# Nanobody mutants against an AsnC/Lrp ligand binding domain

The target was a transcription regulator AsnC/Lrp ligand binding domain-containing protein from unclassified Nitrososphaerota.

Target sequence: MSKAFVLLNCDIGSHDTIIDELLTFKGVSYAHKTHGVYDIIVMLELSSQQELRIGIEKIRRMDALRSSLTLIVTKE

Starting nanobody, numbered sequentially: QVQLQESGGGLVQPGGSLRLSCAASGDTSGIFMVGWYRQAPGHQRELVAVKLRSGDTFYTESVKGRFTISRDNARKMVYLQMNSLKPEDTAVYYCNALVRDIRVGSNGYDDYWGQGTQVTVSS

Structure prediction before any mutation:
Amino acid sequence: MSKAFVLLNCDIGSHDTIIDELLTFKGVSYAHKTHGVYDIIVMLELSSQQELRIGIEKIRRMDALRSSLTLIVTKE
Amino acid sequence: QVQLQESGGGLVQPGGSLRLSCAASGDTSGIFMVGWYRQAPGHQRELVAVKLRSGDTFYTESVKGRFTISRDNARKMVYLQMNSLKPEDTAVYYCNALVRDIRVGSNGYDDYWGQGTQVTVSS
């Protein structure tokens, strides 16, 4: 399994809607509110790095996002 | 490489408190995110709390207001203060660190885990 975390900022009041939508995406293991500079943390787990990058791009194209930071987990 | 070692688990009555500790050793300069996960029997490992280098924190809803993650960079320690413990908090708790992997560029991180410490909340 390939894994990444995505940290999101979103429009005020849109957290629950965005989280509900994220939980429908393939490979999203967790989507939770955060406190601080970012609003939402998402964990993706998918069978390949190629699928992982596709999933990351799907998240990044969501409406109501203001910014994102991607942390790709590597082994080796 | 980073090595992580948890301690501070044990048996406690409902409503009690525990402080978990995680000692980090090795090359800790690249740690971007630290966290605590837990796994109860018959369940998948779940994320409990994270703290980013930026200071940002996350807590899963079931522990919000009761648990506090903190980090002491000088001592290379990560802590989880657990208050108002409930039987559903019973699990093995794991310390985790994401460490920047400079070989892969700015977006690559290596995932390190401790061996876990048992927390049991029972009357």

Every structure and outcome here came from computation, not from an assay.

## M33L + L98V

Binder Met33 (CDR1) and Leu98 (CDR3) both rested on target Phe5, and Leu98 also met target Leu71. In this binder, the pair reduced predicted binding, and the starting design remained the current lead. The mutant could not be placed reliably; shorter side chains may have left this hydrophobic patch poorly covered.

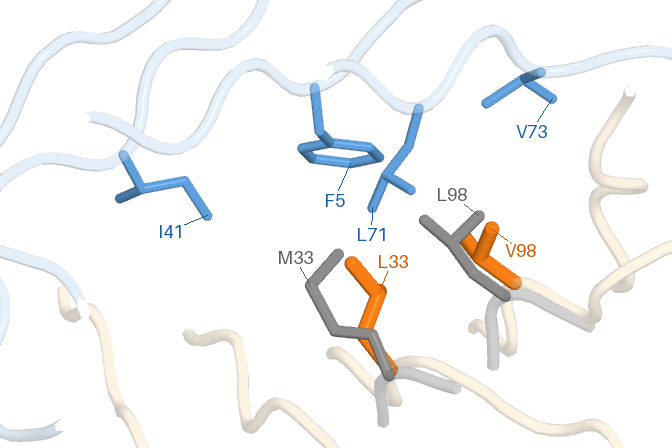
M33L + L98V near target Phe5 and Leu71, with old side chains gray, new ones orange and target residues blue. Here and below, any dashes link polar atoms that lie close in one sampled model; the text counts only contacts that most of the models share.

## F58T + D110N

Binder Phe58 (CDR2) lay against target His32 and Ile41, while binder Asp110 hydrogen-bonded to target Thr74. The mutations were predicted to strengthen binding, and this mutant became the current lead.

Thr58 contacted target Tyr30, Thr34 and Ile41 and hydrogen-bonded to the Lys33 backbone, while Asn110 kept the Thr74 bond. Binder Phe32 also reached target Leu7. A small hydroxyl side chain plausibly let CDR2 settle closer, though neither mutation was tested alone.

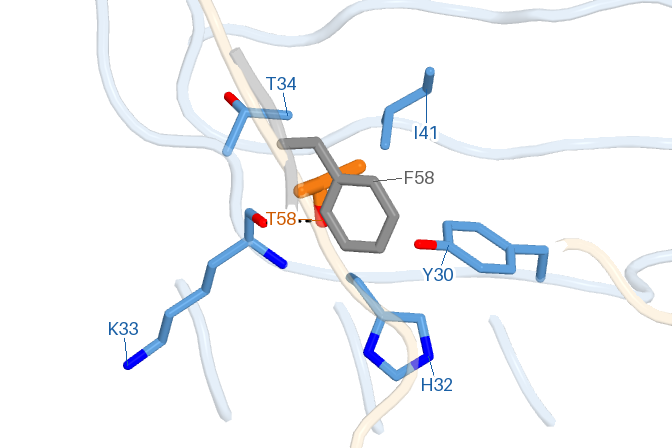
F58T beside target Tyr30, His32, Lys33, Thr34 and Ile41.

## T58L + D111Y

Binder Thr58 bonded to the target's Lys33 backbone, and binder Asp111 formed a salt bridge with target Lys3. The computed verdict was a large loss. The pose shifted and both interactions vanished. Tyr111 found target Phe5 and Glu76, but these contacts apparently could not replace the lost polar pairings.

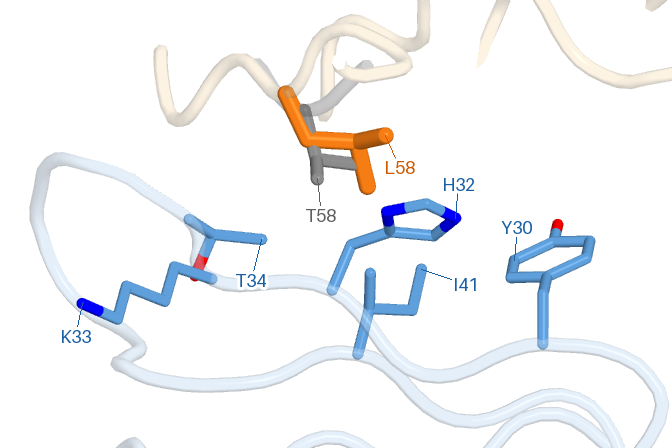
T58L among target His32, Lys33, Thr34 and Ile41.

## V50E + V104Q

Binder Val50 grazed target Ile41, and binder Val104 leaned on target Thr74. Predicted affinity was far lower than the current lead's. No dependable pose emerged, although burying a charge beside a hydrophobic isoleucine could have been costly.

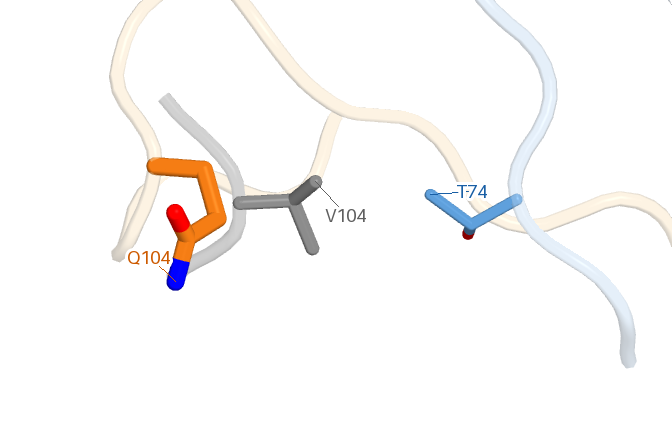
V104Q near target Thr74, overlaid on the current lead's pose.

## G55K + Y59L

In CDR2, Gly55 brushed target His35, and Tyr59 brushed target Tyr30 and His32. These mutations lowered predicted binding. Lys55 found no lasting partner, Leu59 made only glancing contacts, and binder Ser54 lost its packing on target Val37. The loop's shape may have depended on the original residues.

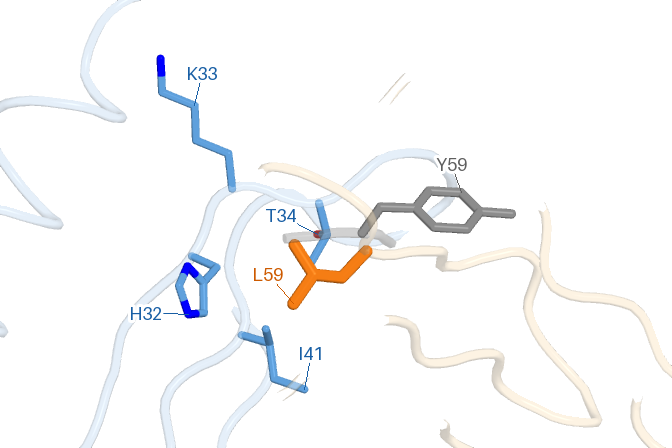
Y59L near target His32 and Thr34, with the old binder overlaid on the new pose.

## T58F + N107D

This mutant restored phenylalanine in place of binder Thr58, the partner of target Lys33, and changed binder Asn107, which paired backbones with target Ile72. Binding was predicted to weaken. Asp107 kept that pairing and added packing, but Phe58 could not bond to Lys33. Binder Phe32, Leu52 and Ser54 also lost contacts, suggesting that the ring displaced neighbouring loops.

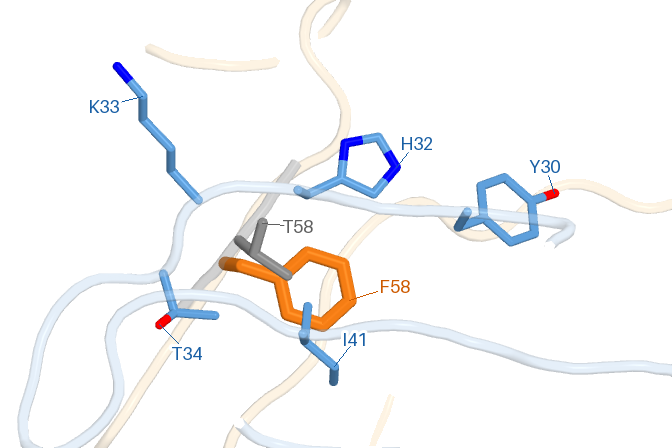
T58F beside target His32, Lys33 and Ile41.

## T58F + G108Y

The same replacement of binder Thr58 accompanied a mutation at binder Gly108, which only skimmed target Ile72. The prediction was a loss. Tyr108 packed against target Ile72 and Thr74 and hydrogen-bonded to Arg53, yet the Lys33 bond and the same three neighbouring contacts disappeared. The added CDR3 contacts seemed unable to compensate.

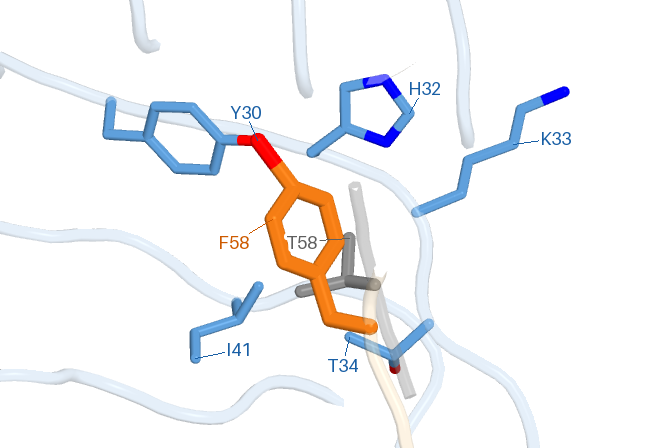
T58F with target Tyr30, His32, Lys33 and Ile41.

## T58F + N110Y

Binder Thr58 and Asn110 hydrogen-bonded to target Lys33 and Thr74, respectively. Modelled affinity fell below the current lead's. Both bonds were lost, although Tyr110 packed on Thr74 and bonded to target Glu76. Phe58 had now fared worse with three different partners, making it the likely shared cause.

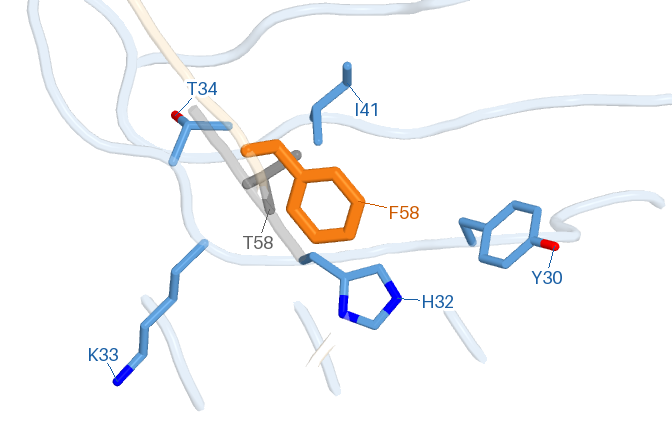
T58F near target His32, Thr34 and Ile41.

## G108T + Y109W

Next to the lightly engaged Gly108, binder Tyr109 covered target Leu71 and paired its backbone with target Ile72 and Thr74. In this binder, the pair decreased predicted binding. Trp109 preserved those interactions and Thr108 met Thr74, but binder Val104 lost that residue and binder Arg45 approached the like-charged target Lys3. The added bulk may have nudged CDR3 aside.

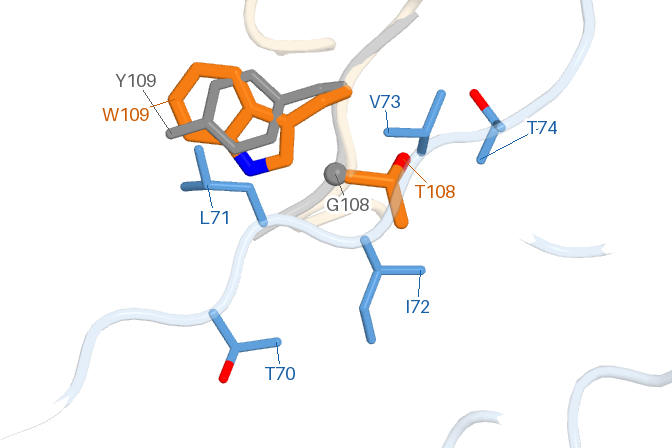
G108T + Y109W along target Leu71, Ile72 and Thr74.

## F32R + Y112L

Binder Phe32 (CDR1) spanned target Leu7 and Leu71, whereas binder Tyr112 had no persistent contact. Binding was predicted to weaken sharply, and no trustworthy complex was obtained. Charged arginine was probably a poor match for two leucines, though Tyr112 might also have supported CDR3.

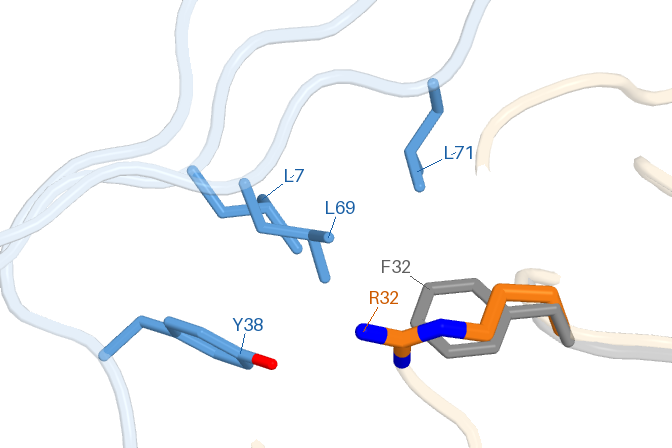
F32R near target Leu7 and Leu71, overlaid on the current lead's pose.

## L52V + N110D

Binder Leu52 nestled against target Leu7 and Tyr38, and binder Asn110 bonded to target Thr74. The computed result was a heavy loss, with the pose left uncertain. Asp110 had made that bond in the starting design, so suspicion fell more on valine's shorter reach at position 52.

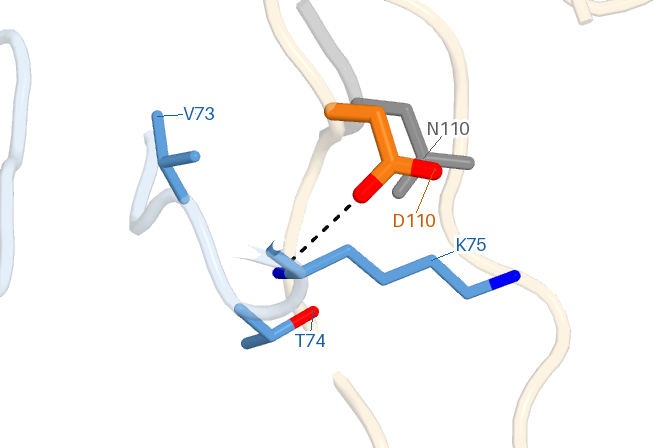
N110D beside target Val73, Thr74 and Lys75.

## S54A + Y109R

Binder Ser54 touched target Val37, and binder Tyr109 lay over target Leu71. Expected affinity was much lower than the current lead's. Without a reliable pose the cause stayed open, but arginine would have brought charge to a hydrophobic surface.

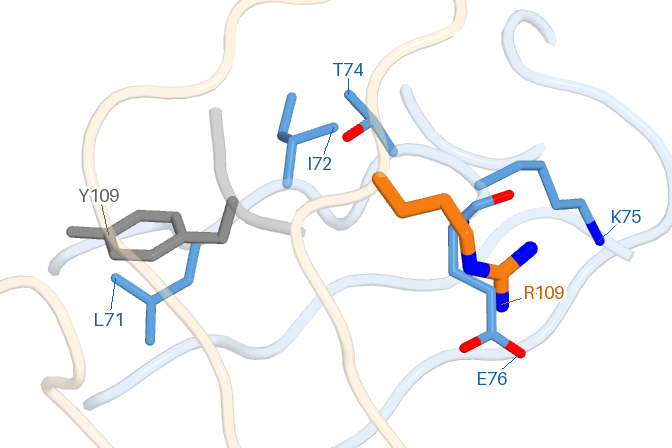
Y109R near target Leu71 and Thr74, overlaid on the current lead's pose.

## T58S + G108Q

Binder Thr58 sat among target Tyr30, Thr34 and Ile41 while bonding to Lys33; binder Gly108 hardly reached target Ile72. The pair boosted predicted binding, and this mutant became the current lead.

Ser58 gave up Ile41 but kept the Lys33 bond and added one to Tyr30, while Gln108 packed against Ile72. Either gain might have outweighed the packing lost by binder Ser54 and Val104 and the approach of binder Arg45 to target Lys3.

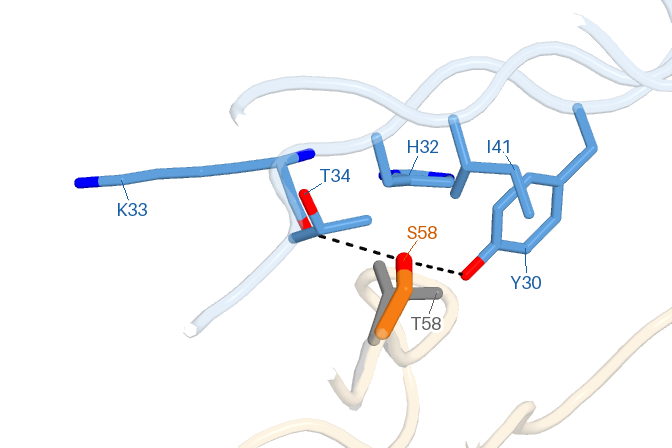
T58S beside target Tyr30, Lys33 and Thr34.

## F32L + T57N

Binder Phe32 bridged target Leu7 and Leu71, and binder Thr57 paired backbones with target His35. The mutations were predicted to weaken binding greatly. Asn57 kept the pairing, but Leu32 reached only Leu71. The ring's breadth may have mattered, although this small contact change did not fully explain so large a drop.

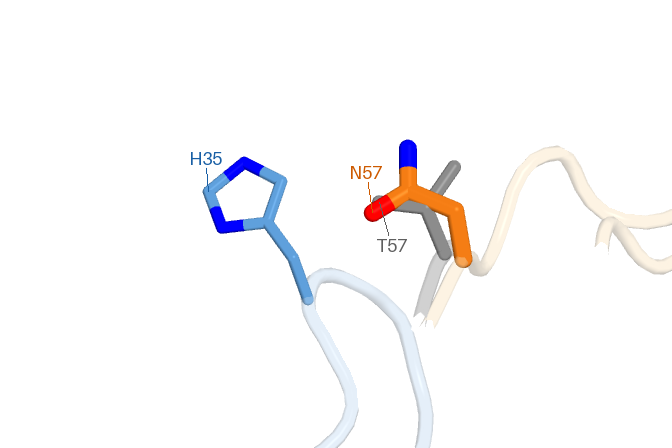
T57N next to target His35.

## S54W + Y109M

Binder Ser54 now only grazed target Val37 and Tyr38, while binder Tyr109 still covered target Leu71. The modelled verdict was a loss. Met109 retained tyrosine's contacts, and Trp54 packed against target Leu7, Val37 and Tyr38. However, binder Phe32 lost Leu7 and binder Leu52 lost Tyr38, so the indole may have crowded out established contacts.

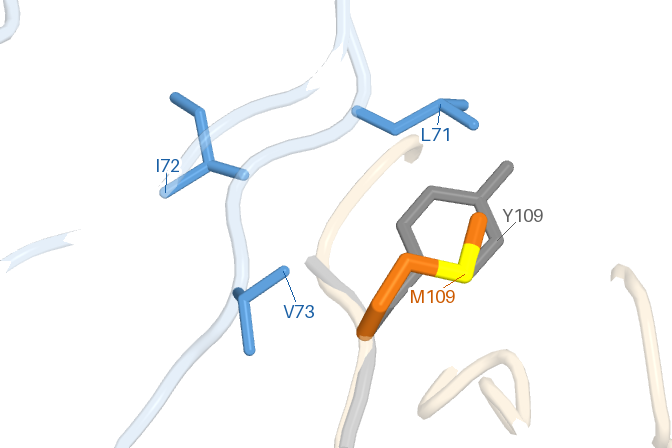
Y109M beside target Leu71, Ile72 and Val73.

## Q108I + Y109H

Binder Gln108 and Tyr109 rested on target Ile72 and Leu71, respectively. Predicted affinity was far below the current lead's. Both packing contacts survived, but His109 lost one hydrogen bond to target Thr74, and binder Leu52 lost target Tyr38, while binder Arg103 gained a salt bridge to target Glu76. The smaller, more polar ring may have suited Leu71 poorly, though the contacts explained the drop only partly.

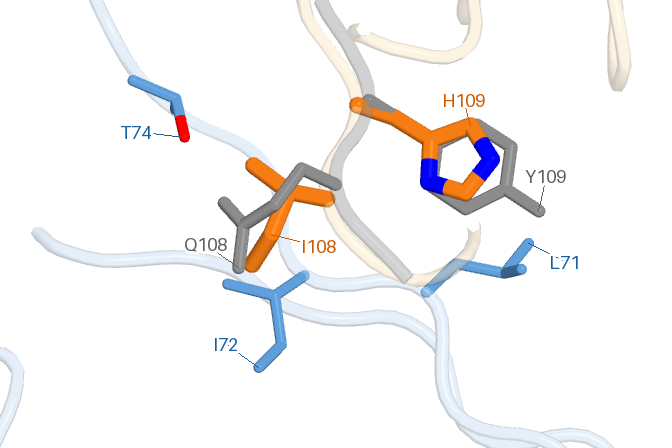
Q108I + Y109H along target Leu71, Ile72 and Thr74.

## The final design and what the target favored

The best design carried F58S + G108Q + D110N. It had a confidently modelled interface and was predicted to bind far better than the start.

Final sequence: QVQLQESGGGLVQPGGSLRLSCAASGDTSGIFMVGWYRQAPGHQRELVAVKLRSGDTSYTESVKGRFTISRDNARKMVYLQMNSLKPEDTAVYYCNALVRDIRVGSNQYNDYWGQGTQVTVSS

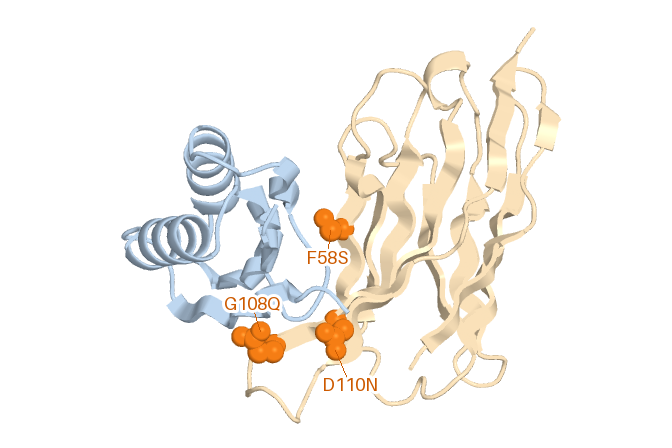
The final complex, with the target pale blue, the binder pale orange and side chains that differ from the start as orange spheres.

The predictions favored a small hydroxyl side chain at binder position 58, able to bond to the target's Lys33 backbone and, as serine, to Tyr30. Nearby, binder Asp56 and Thr57 held the target loop from His35 to Tyr38 through hydrogen bonds to its backbone.

The target's hydrophobic face was best served by the original binder residues: Phe32 on Leu7 and Leu71, Met33 on Phe5, Leu52 on Leu7 and Tyr38, and Leu98 on Phe5, Leu71 and Val73. In CDR3, Asn107 and Tyr109 paired backbones with the target strand at Ile72 and Thr74, and no mutant replacing Tyr109 improved on its lead. The favored neighbours were Gln108 against target Ile72, Asn110 bonded to target Thr74, and an acidic Asp111 facing target Lys3.

Because mutations always came in pairs, these preferences remained inferences. The predictions argued against bulky hydrophobic residues at binder position 58, shorter or charged side chains over the hydrophobic face, and large additions that gained contacts at the expense of existing ones.